# Mutations at the interface of a nanobody and a Kocuria NlpC/P60 protein

The target is an NlpC/P60 family protein from Kocuria, or possibly one domain of it, and the binder is a 123-residue nanobody.

Target sequence: MAGSAQSYKGSPYVWGGTTPGGWDCSGFTQYVYAQNGIDLPRTAAAQGAAGTPTSNPQPGDLVIQNGGGHVGIYLGNGQMISALNPGQGTQVHPVSAMSVDYYATFA

Starting nanobody sequence: QVQLQESGGGLVQAGSSLRLACAATGSISDLFAMGWYRQAPGKQRGMVAIIFLSGRTHYADSVKGRFTISRDNAKNTVYLQMNSLKPEDTATYYCHAIEEDYSGGYPRSYIYWGQGTQVTVSS

Modelled complex:
């Protein structure tokens, strides 16, 4: 999960999108997780609610941020990948770049 | 609005089986996913099993191979067959459903919970 997610670094952000040609934060996580057999719900908040909260996240777990408004994939060592915004696209960045609400696992 | 009603909980000995059922009523056509979550005393509510509209299923590692989720779309009912029960499976089990609404400009997800049914597994 974490390794395949990183292959999409640089993919453009499109609000409402769900494919590598353009996706928002929850569309990105939907796509990566679907390749691994897990059909995430469409919104960031619902994706977090579908998993199990964890204080010990592993690479591939979801990172829920900004009061449920943002979601990405944990990479380990305080790093994550997410589709940020139209200007930045899909980037690897620290979890500290935004307020972390919690981590969610599907393990 | 979707309403969820669980049934089938109880007290059993380790190694036994139970089957939980959850009936969905209300505005329930094409629910995106239904699932089972559980909460033991002093622990957070955690995912046990999810069945998606596509028919795909996903299980927590702790129950894989022992529990089976299935869905009867005609009855809008999801089942959890729990085999080889262990004391560690003791929890309140909650039915869960996700409805997705694409009728607006941006998709919206609605999350529904049942009231819970107790499963107690004695050694």
């Amino acid at each position: 999960m974490a390794g395949s997610a990183q292959s999409y670094k640089g993919s453009p952000y499109v609000w409402g999108g769900t494919t590598p040609g353009g996706w928002d934060c929850s569309g990105f996580t939907q796509y990566v997780y679907a390749q691994n057999g897990i059909d995430l719900p469409r919104t960031a908040a619902a994706q977090g609610a579908a998993g199990t909260p964890t204080s010990n996240p592993q690479p591939g777990d979801l990172v829920i941020q900004n009061g449920g408004g943002h979601v990405g994939i944990y990479l380990g060592n305080g790093q994550m990948i997410s589709a940020l915004n139209p200007g930045q696209g899909t980037q690897v960045h620290p979890v500290s770049a935004m307020s972390v609400d919690y981590y969610a696992t599907f393990a | 609005q979707v309403q969820l009603q669980e049934s089938g909980g109880g007290l059993v000995q380790a190694g036994s089986s139970l089957r939980l059922a959850c009936a969905a009523t209300g505005s329930i056509s094409d629910l995106f996913a239904m699932g089972w979550y559980r909460q033991a005393p002093g622990k957070q509510r955690g995912m046990v099993a999810i069945i998606f509209l596509s028919g795909r299923t996903h299980y927590a590692d702790s129950v894989k191979g022992r529990f089976t989720i299935s869905r009867d779309n005609a009855k809008n009912t999801v089942y959890l067959q729990m085999n080889s029960l262990k004391p560690e499976d003791t929890a309140t089990y909650y039915c869960h459903a996700i409805e997705e609404d694409y009728s607006g400009g941006y998709p919206r997800s609605y999350i529904y919970w049942g009231q819970g049914t107790q499963v107690t597994v004695s050694s």

The site consists mostly of loops. At its center runs target segment G37 to R42, which offers nonpolar surface at I38 and P41, opposite charges at D39 and R42, and backbone groups available for hydrogen bonding. All three of the nanobody's binding loops (CDRs) meet this segment, while its framework lies against target A50, T52, P53, F106 and A107.

Numbering is sequential along each chain and follows no antibody scheme. Each design is made from the best one so far, called the baseline, and compared with it. None of these nanobodies has been made or assayed, so structures and outcomes alike are predictions.

## R56K

Replacing arginine with lysine at CDR2 position 56 makes the modelled interaction much weaker. In the baseline, R56 forms a salt bridge with target D39, rests against G37 and hydrogen bonds to the backbone of A34 and G37. Lysine keeps the charge but lacks arginine's flat guanidinium group, and the variant cannot be placed reliably on the target. Charge alone appears insufficient.

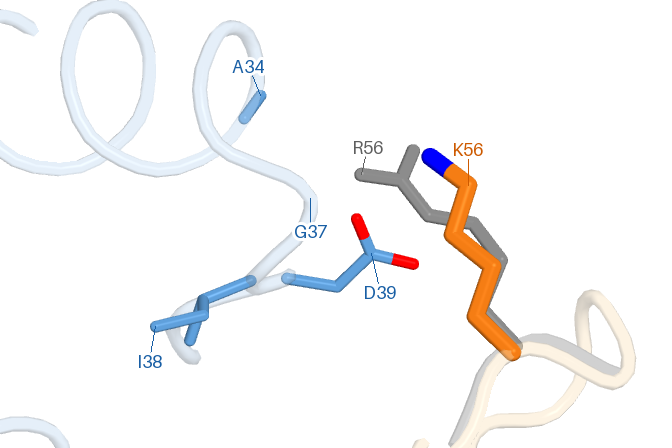
R56K, with the old side chain in gray, the new one in orange and target A34, G37, I38 and D39 in blue. Each close-up shows one of several predicted models, with close polar atoms joined by dashes; the discussion ignores those that don't recur across predictions.

## R56Y

With R56Y, the modelled interaction gets weaker. Tyrosine is flat and can donate a hydrogen bond, but it has no positive charge to pair with target D39. That is a plausible cost, although the variant's placement is too uncertain to confirm it.

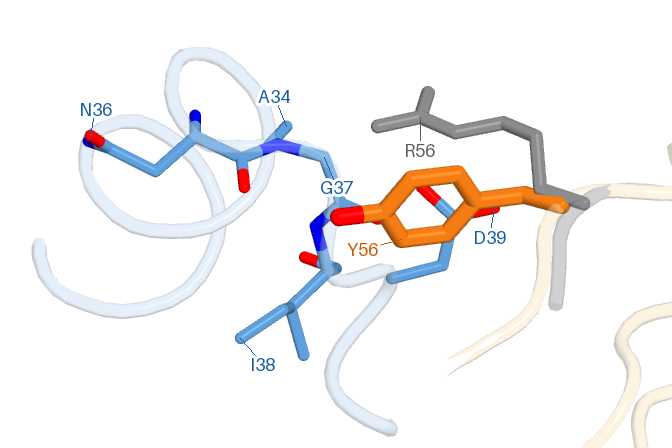
R56Y laid onto the baseline pose, beside target A34, N36, G37, I38 and D39.

## R56H

The R56H mutation greatly weakens the modelled interaction. Histidine is shorter than arginine and mostly uncharged at neutral pH, so it probably cannot engage both target D39 and the nearby backbone. No dependable binding geometry emerges.

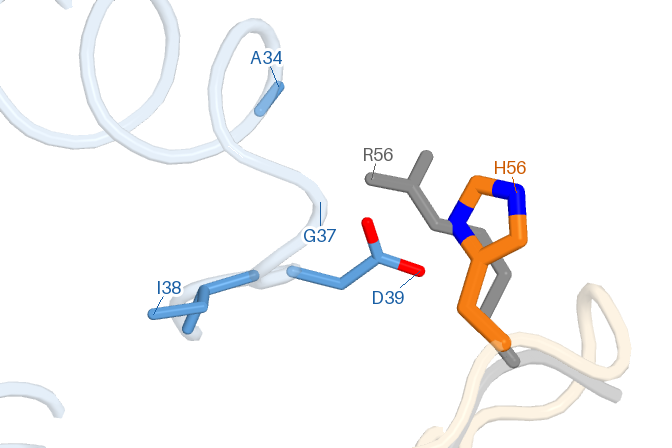
R56H with target A34, G37, I38 and D39.

## F52Y

Adding a hydroxyl to a CDR2 ring through F52Y leaves the modelled interaction far weaker. Binder F52 lies against target I38 and D39, whereas the tyrosine variant has no well-defined position. A hydroxyl needs space and a hydrogen-bond partner when buried, and this spot may not provide them.

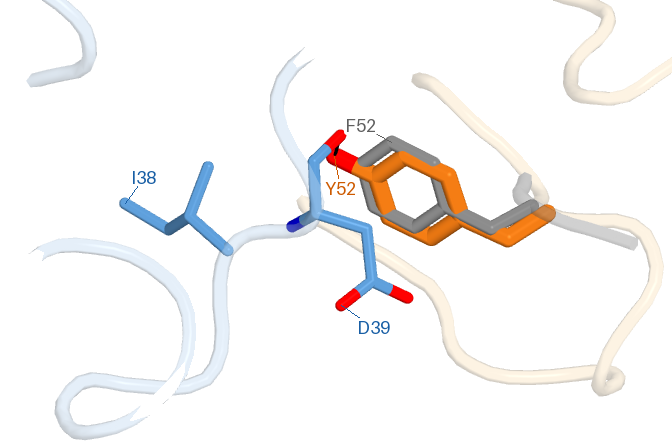
F52Y next to target I38 and D39.

## R56N

A much weaker modelled interaction follows from R56N. Asparagine can hydrogen bond to backbone, but it lacks the reach and charge that arginine brings to target D39. Its own contacts cannot be assigned with confidence, and the starting nanobody remains the baseline.

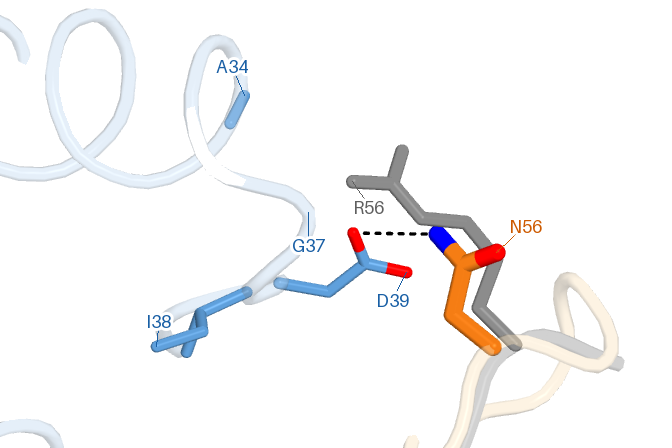
R56N alongside target A34, G37, I38 and D39.

## Y59A

Trimming a CDR2 tyrosine by Y59A makes the modelled interaction much stronger. Y59 only grazes target F106, and alanine has no lasting contact with the target. Elsewhere, binder Y106 in CDR3 gains a hydrogen bond to target R42. The benefit may be indirect, perhaps through how the nanobody settles on the site, since the local contacts do not explain it. Y59A is carried forward.

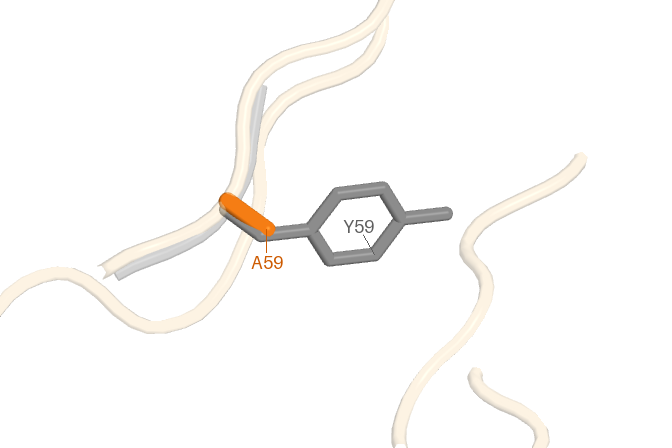
Y59A, with no target residue close enough to be drawn.

## P107A

In CDR3, P107A sharply weakens the modelled interaction. Alanine touches target R42 just as proline does, but the neighboring binder Y106 loses its hydrogen bonds to target D24 and R42. Proline restricts backbone rotation, so its likely role is to hold the loop in shape. A mutation can preserve its own contact and still disturb those of a neighbor.

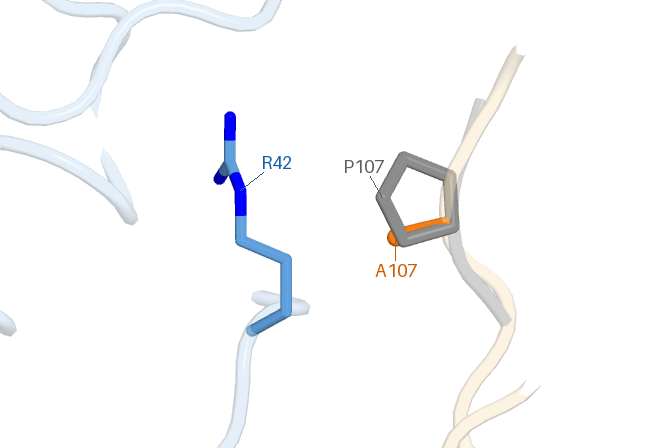
P107A beside target R42.

## Y106W

The modelled interaction becomes far weaker when CDR3 carries Y106W. In the baseline, this tyrosine rests against target W15 and hydrogen bonds to D24, S26 and R42. Tryptophan keeps only the contact with W15. Its larger ring system has no hydroxyl, and apparently cannot make up for the missing polar contacts.

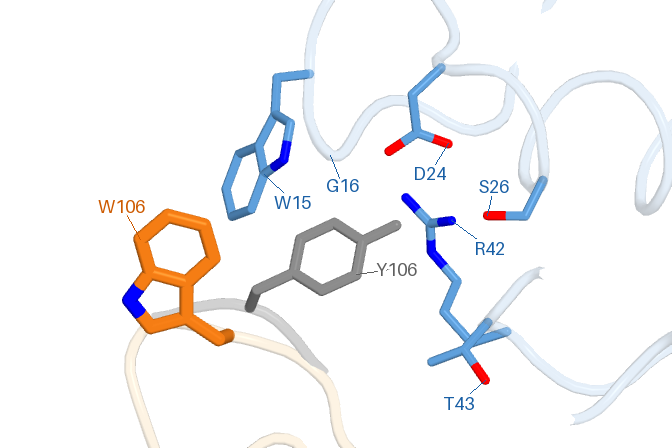
Y106W among target W15, G16, D24, S26, R42 and T43.

## A33S

The CDR1 mutation A33S strengthens the modelled interaction. Neither alanine nor serine keeps steady contact with the target. The changes appear in CDR3, where binder Y102 comes to lie against target R42, while binder Y106 gives up its hydrogen bonds to target D24 and R42. This exchange does not clearly explain the gain, and it suggests that those bonds alone do not decide an outcome. The baseline is now A33S+Y59A.

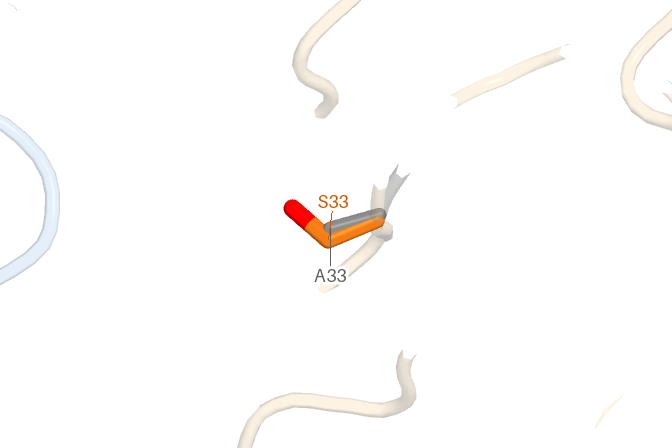
A33S, with no target residue near enough to appear.

## I98Y

Introducing I98Y near the start of CDR3 makes the modelled interaction much weaker. Isoleucine forms a compact nonpolar contact with the ring of target P41. Tyrosine is longer and ends in a polar group, so it may not fit the same space, though the variant gives no trustworthy pose to inspect.

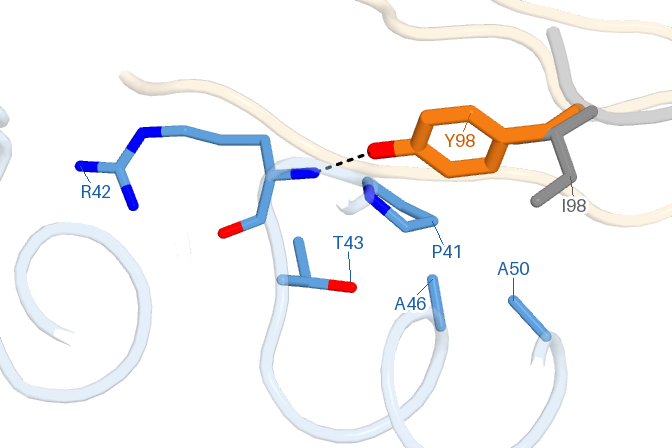
I98Y with target P41, R42, T43, A46 and A50.

## H58Y

With H58Y in CDR2, the modelled interaction weakens greatly. Histidine touches target I38 and F106 and hydrogen bonds to the latter's backbone. In the variant the nanobody shifts, and the tyrosine meets target P53 and the target's own Y102 instead. Binder Y37, Q44 and I111 lose their packing against target A50, P53 and A46, respectively. The larger ring seems incompatible with the original seating.

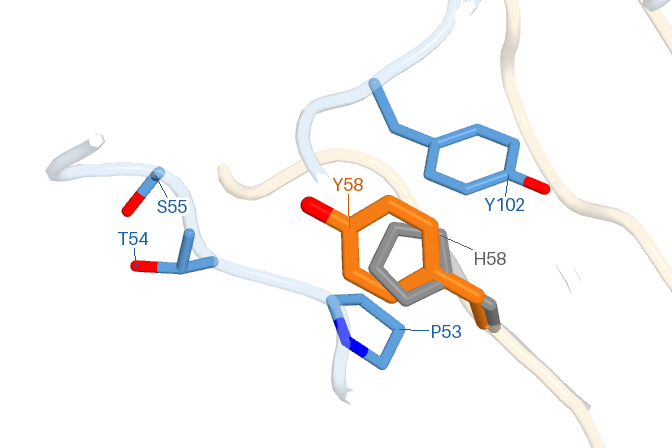
H58Y, with the baseline binder laid onto the new pose, near target P53, T54, S55 and Y102.

## F52L

The F52L design has a far weaker modelled interaction. Leucine is still hydrophobic, but it replaces the flat ring on target I38 and D39 with a smaller, branched group, and the complex is no longer predicted with confidence. Together with F52Y, this suggests that the position needs both the shape and the nonpolar character of phenylalanine.

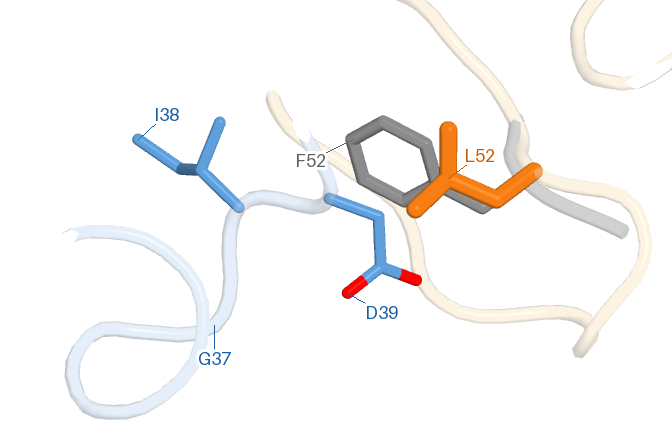
F52L laid onto the baseline pose, beside target G37, I38 and D39.

## E100Y

Exchanging a CDR3 acid for an aromatic residue, E100Y, weakens the modelled interaction by a wide margin. Glutamate lies along target P41 and R42 and hydrogen bonds to the R42 backbone. A bulky, neutral ring probably cannot reproduce that arrangement, but where this variant sits is unresolved.

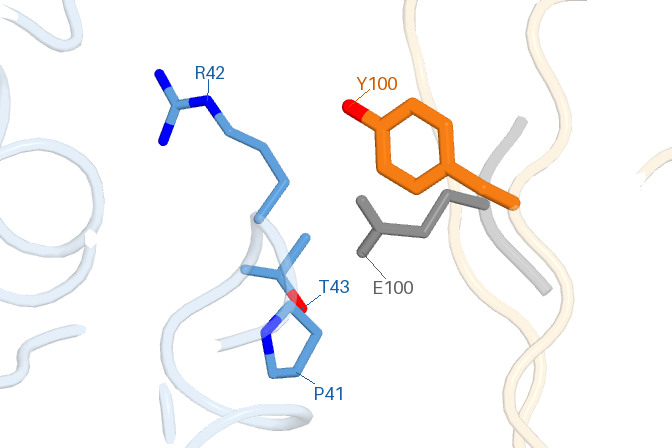
E100Y laid onto the baseline pose, with target P41, R42 and T43.

## R56K on the A33S+Y59A baseline

Applied to the present baseline, R56K makes the modelled interaction weaker. Here arginine's only steady contact is the salt bridge to target D39, and lysine retains it, so the contacts do not account for the difference. The guanidinium group may simply meet the carboxylate with better geometry, which would fit the earlier substitutions too.

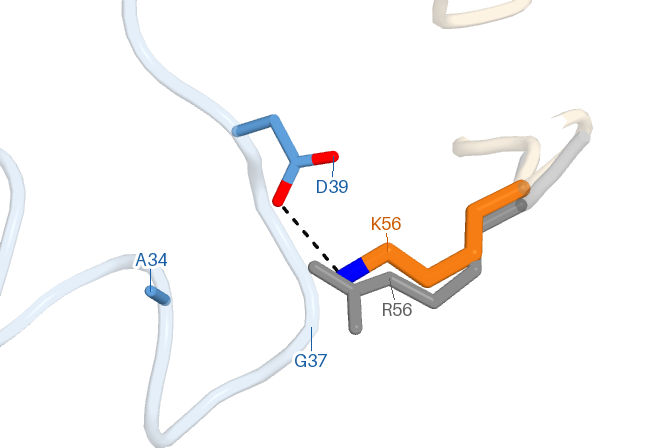
R56K with target A34, G37 and D39.

## S54Y

The modelled interaction gets weaker with S54Y in CDR2. Serine, which hydrogen bonds to target D39 in the starting design, only brushes it in this baseline. Tyrosine finds no persistent contact at all, so its added bulk appears to contribute no useful surface.

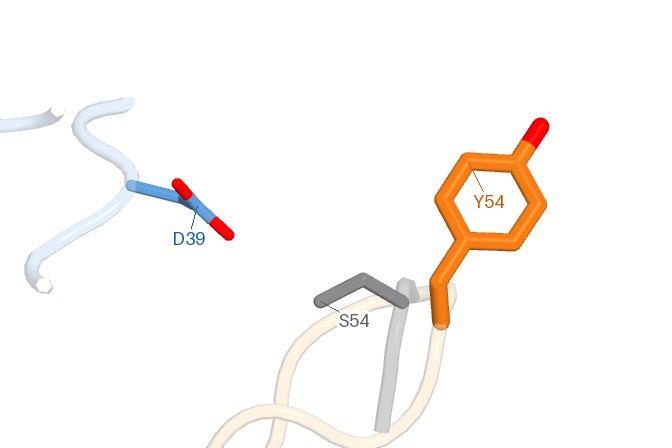
S54Y near target D39.

## E100D

Shortening the CDR3 acid through E100D leaves the modelled interaction much weaker. Aspartate keeps the contact with target P41 and the hydrogen bond to the R42 backbone, but no longer packs against R42. Binder S109 gains a contact with target T43, which evidently does not compensate. Read alongside E100Y, the result suggests a need for an acid of glutamate's length.

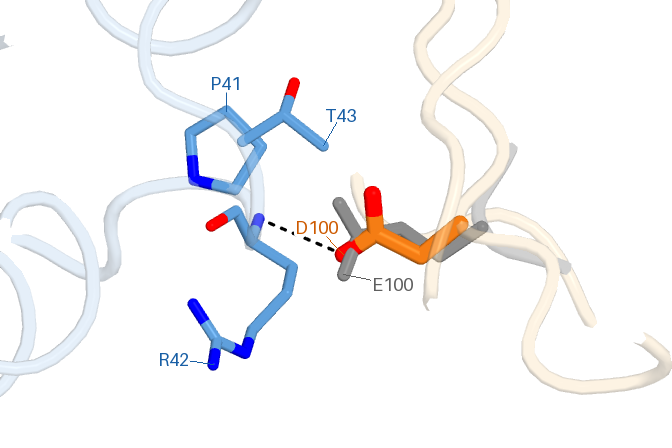
E100D beside target P41, R42 and T43.

## F32H

In CDR1, F32H yields a stronger modelled interaction. Phenylalanine lies on target D39, L40 and P41, but its ring cannot form conventional hydrogen bonds. Histidine stays against D39 and P41 and adds hydrogen bonds to the backbone of D39 and L40, a likely source of the gain.

CDR3 adjusts as well. Binder Y106 gains contact with target G16 and hydrogen bonds to D24 and S26, while binder Y102 leaves target R42. F32H joins the baseline.

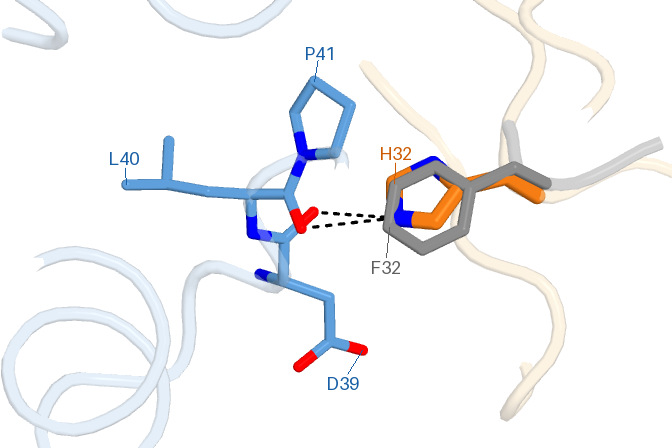
F32H against target D39, L40 and P41.

## H32K

Changing the same position again, H32K, weakens the modelled interaction. Lysine touches target D39 without forming a salt bridge, and both the backbone hydrogen bonds and the P41 contact disappear. Binder Y106 also loses its bond to target S26. A compact polar ring seems to suit this stretch better than a flexible cation does, even with an acid close by.

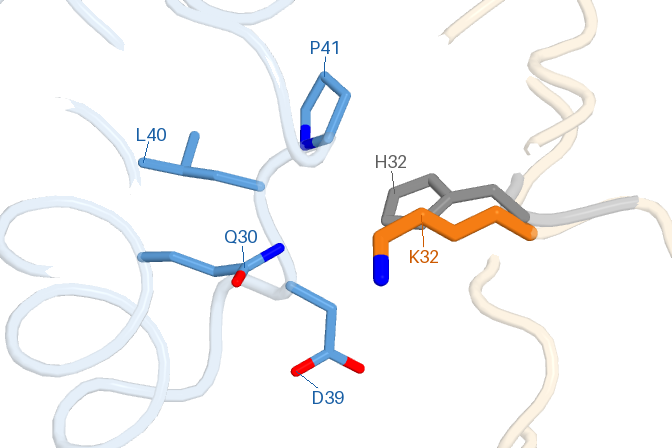
H32K with target Q30, D39, L40 and P41.

## F32H+A33S+Y59A

The best design overall is F32H+A33S+Y59A. Its modelled interaction is much stronger than that of the starting nanobody, and its interface is predicted with confidence.

Final nanobody sequence: QVQLQESGGGLVQAGSSLRLACAATGSISDLHSMGWYRQAPGKQRGMVAIIFLSGRTHAADSVKGRFTISRDNAKNTVYLQMNSLKPEDTATYYCHAIEEDYSGGYPRSYIYWGQGTQVTVSS

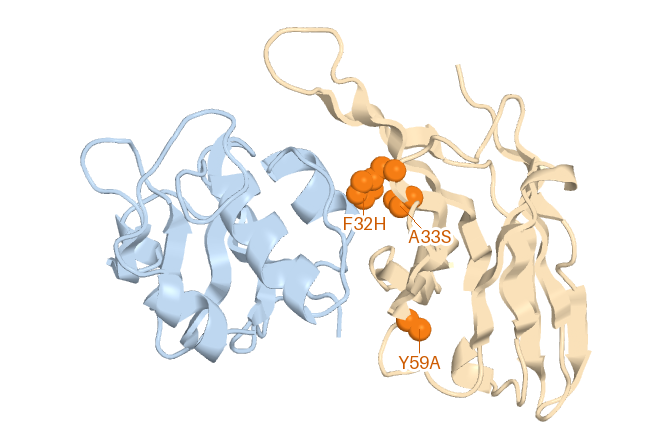
The whole final complex, with the target in pale blue, the binder in pale orange and the side chains of F32H+A33S+Y59A as orange spheres.

## What this target wants from a binder

The predictions favor a close match to both the side chains and the backbone of target G37 to R42. That means histidine at binder position 32 to bond with the D39 and L40 backbone, phenylalanine at 52 to cover I38 and D39, and arginine at 56 to pair with D39. In CDR3, they favor a compact isoleucine at 98 on target P41 and a full-length glutamate at 100 along P41 and R42.

On one flank, binder Y106 supplies a ring for target W15 and hydrogen bonds for D24, S26 and R42, probably supported by binder P107. On the other, binder H58 fits against target I38 and F106. Framework residues Y37, Q44, M47 and D61 extend the interface, though no mutation tests them. Serine at binder position 33 and alanine at 59 are favored without steady target contact, so positions just outside the interface deserve attention.

The predictions disfavor tyrosine at binder positions 52, 54, 56, 58, 98 and 100, and lysine at 32. They also warn against seemingly conservative exchanges such as R56K, F52L, E100D and Y106W. At this site, keeping a residue's charge or general character appears to be too little without its length, shape and hydrogen-bonding groups.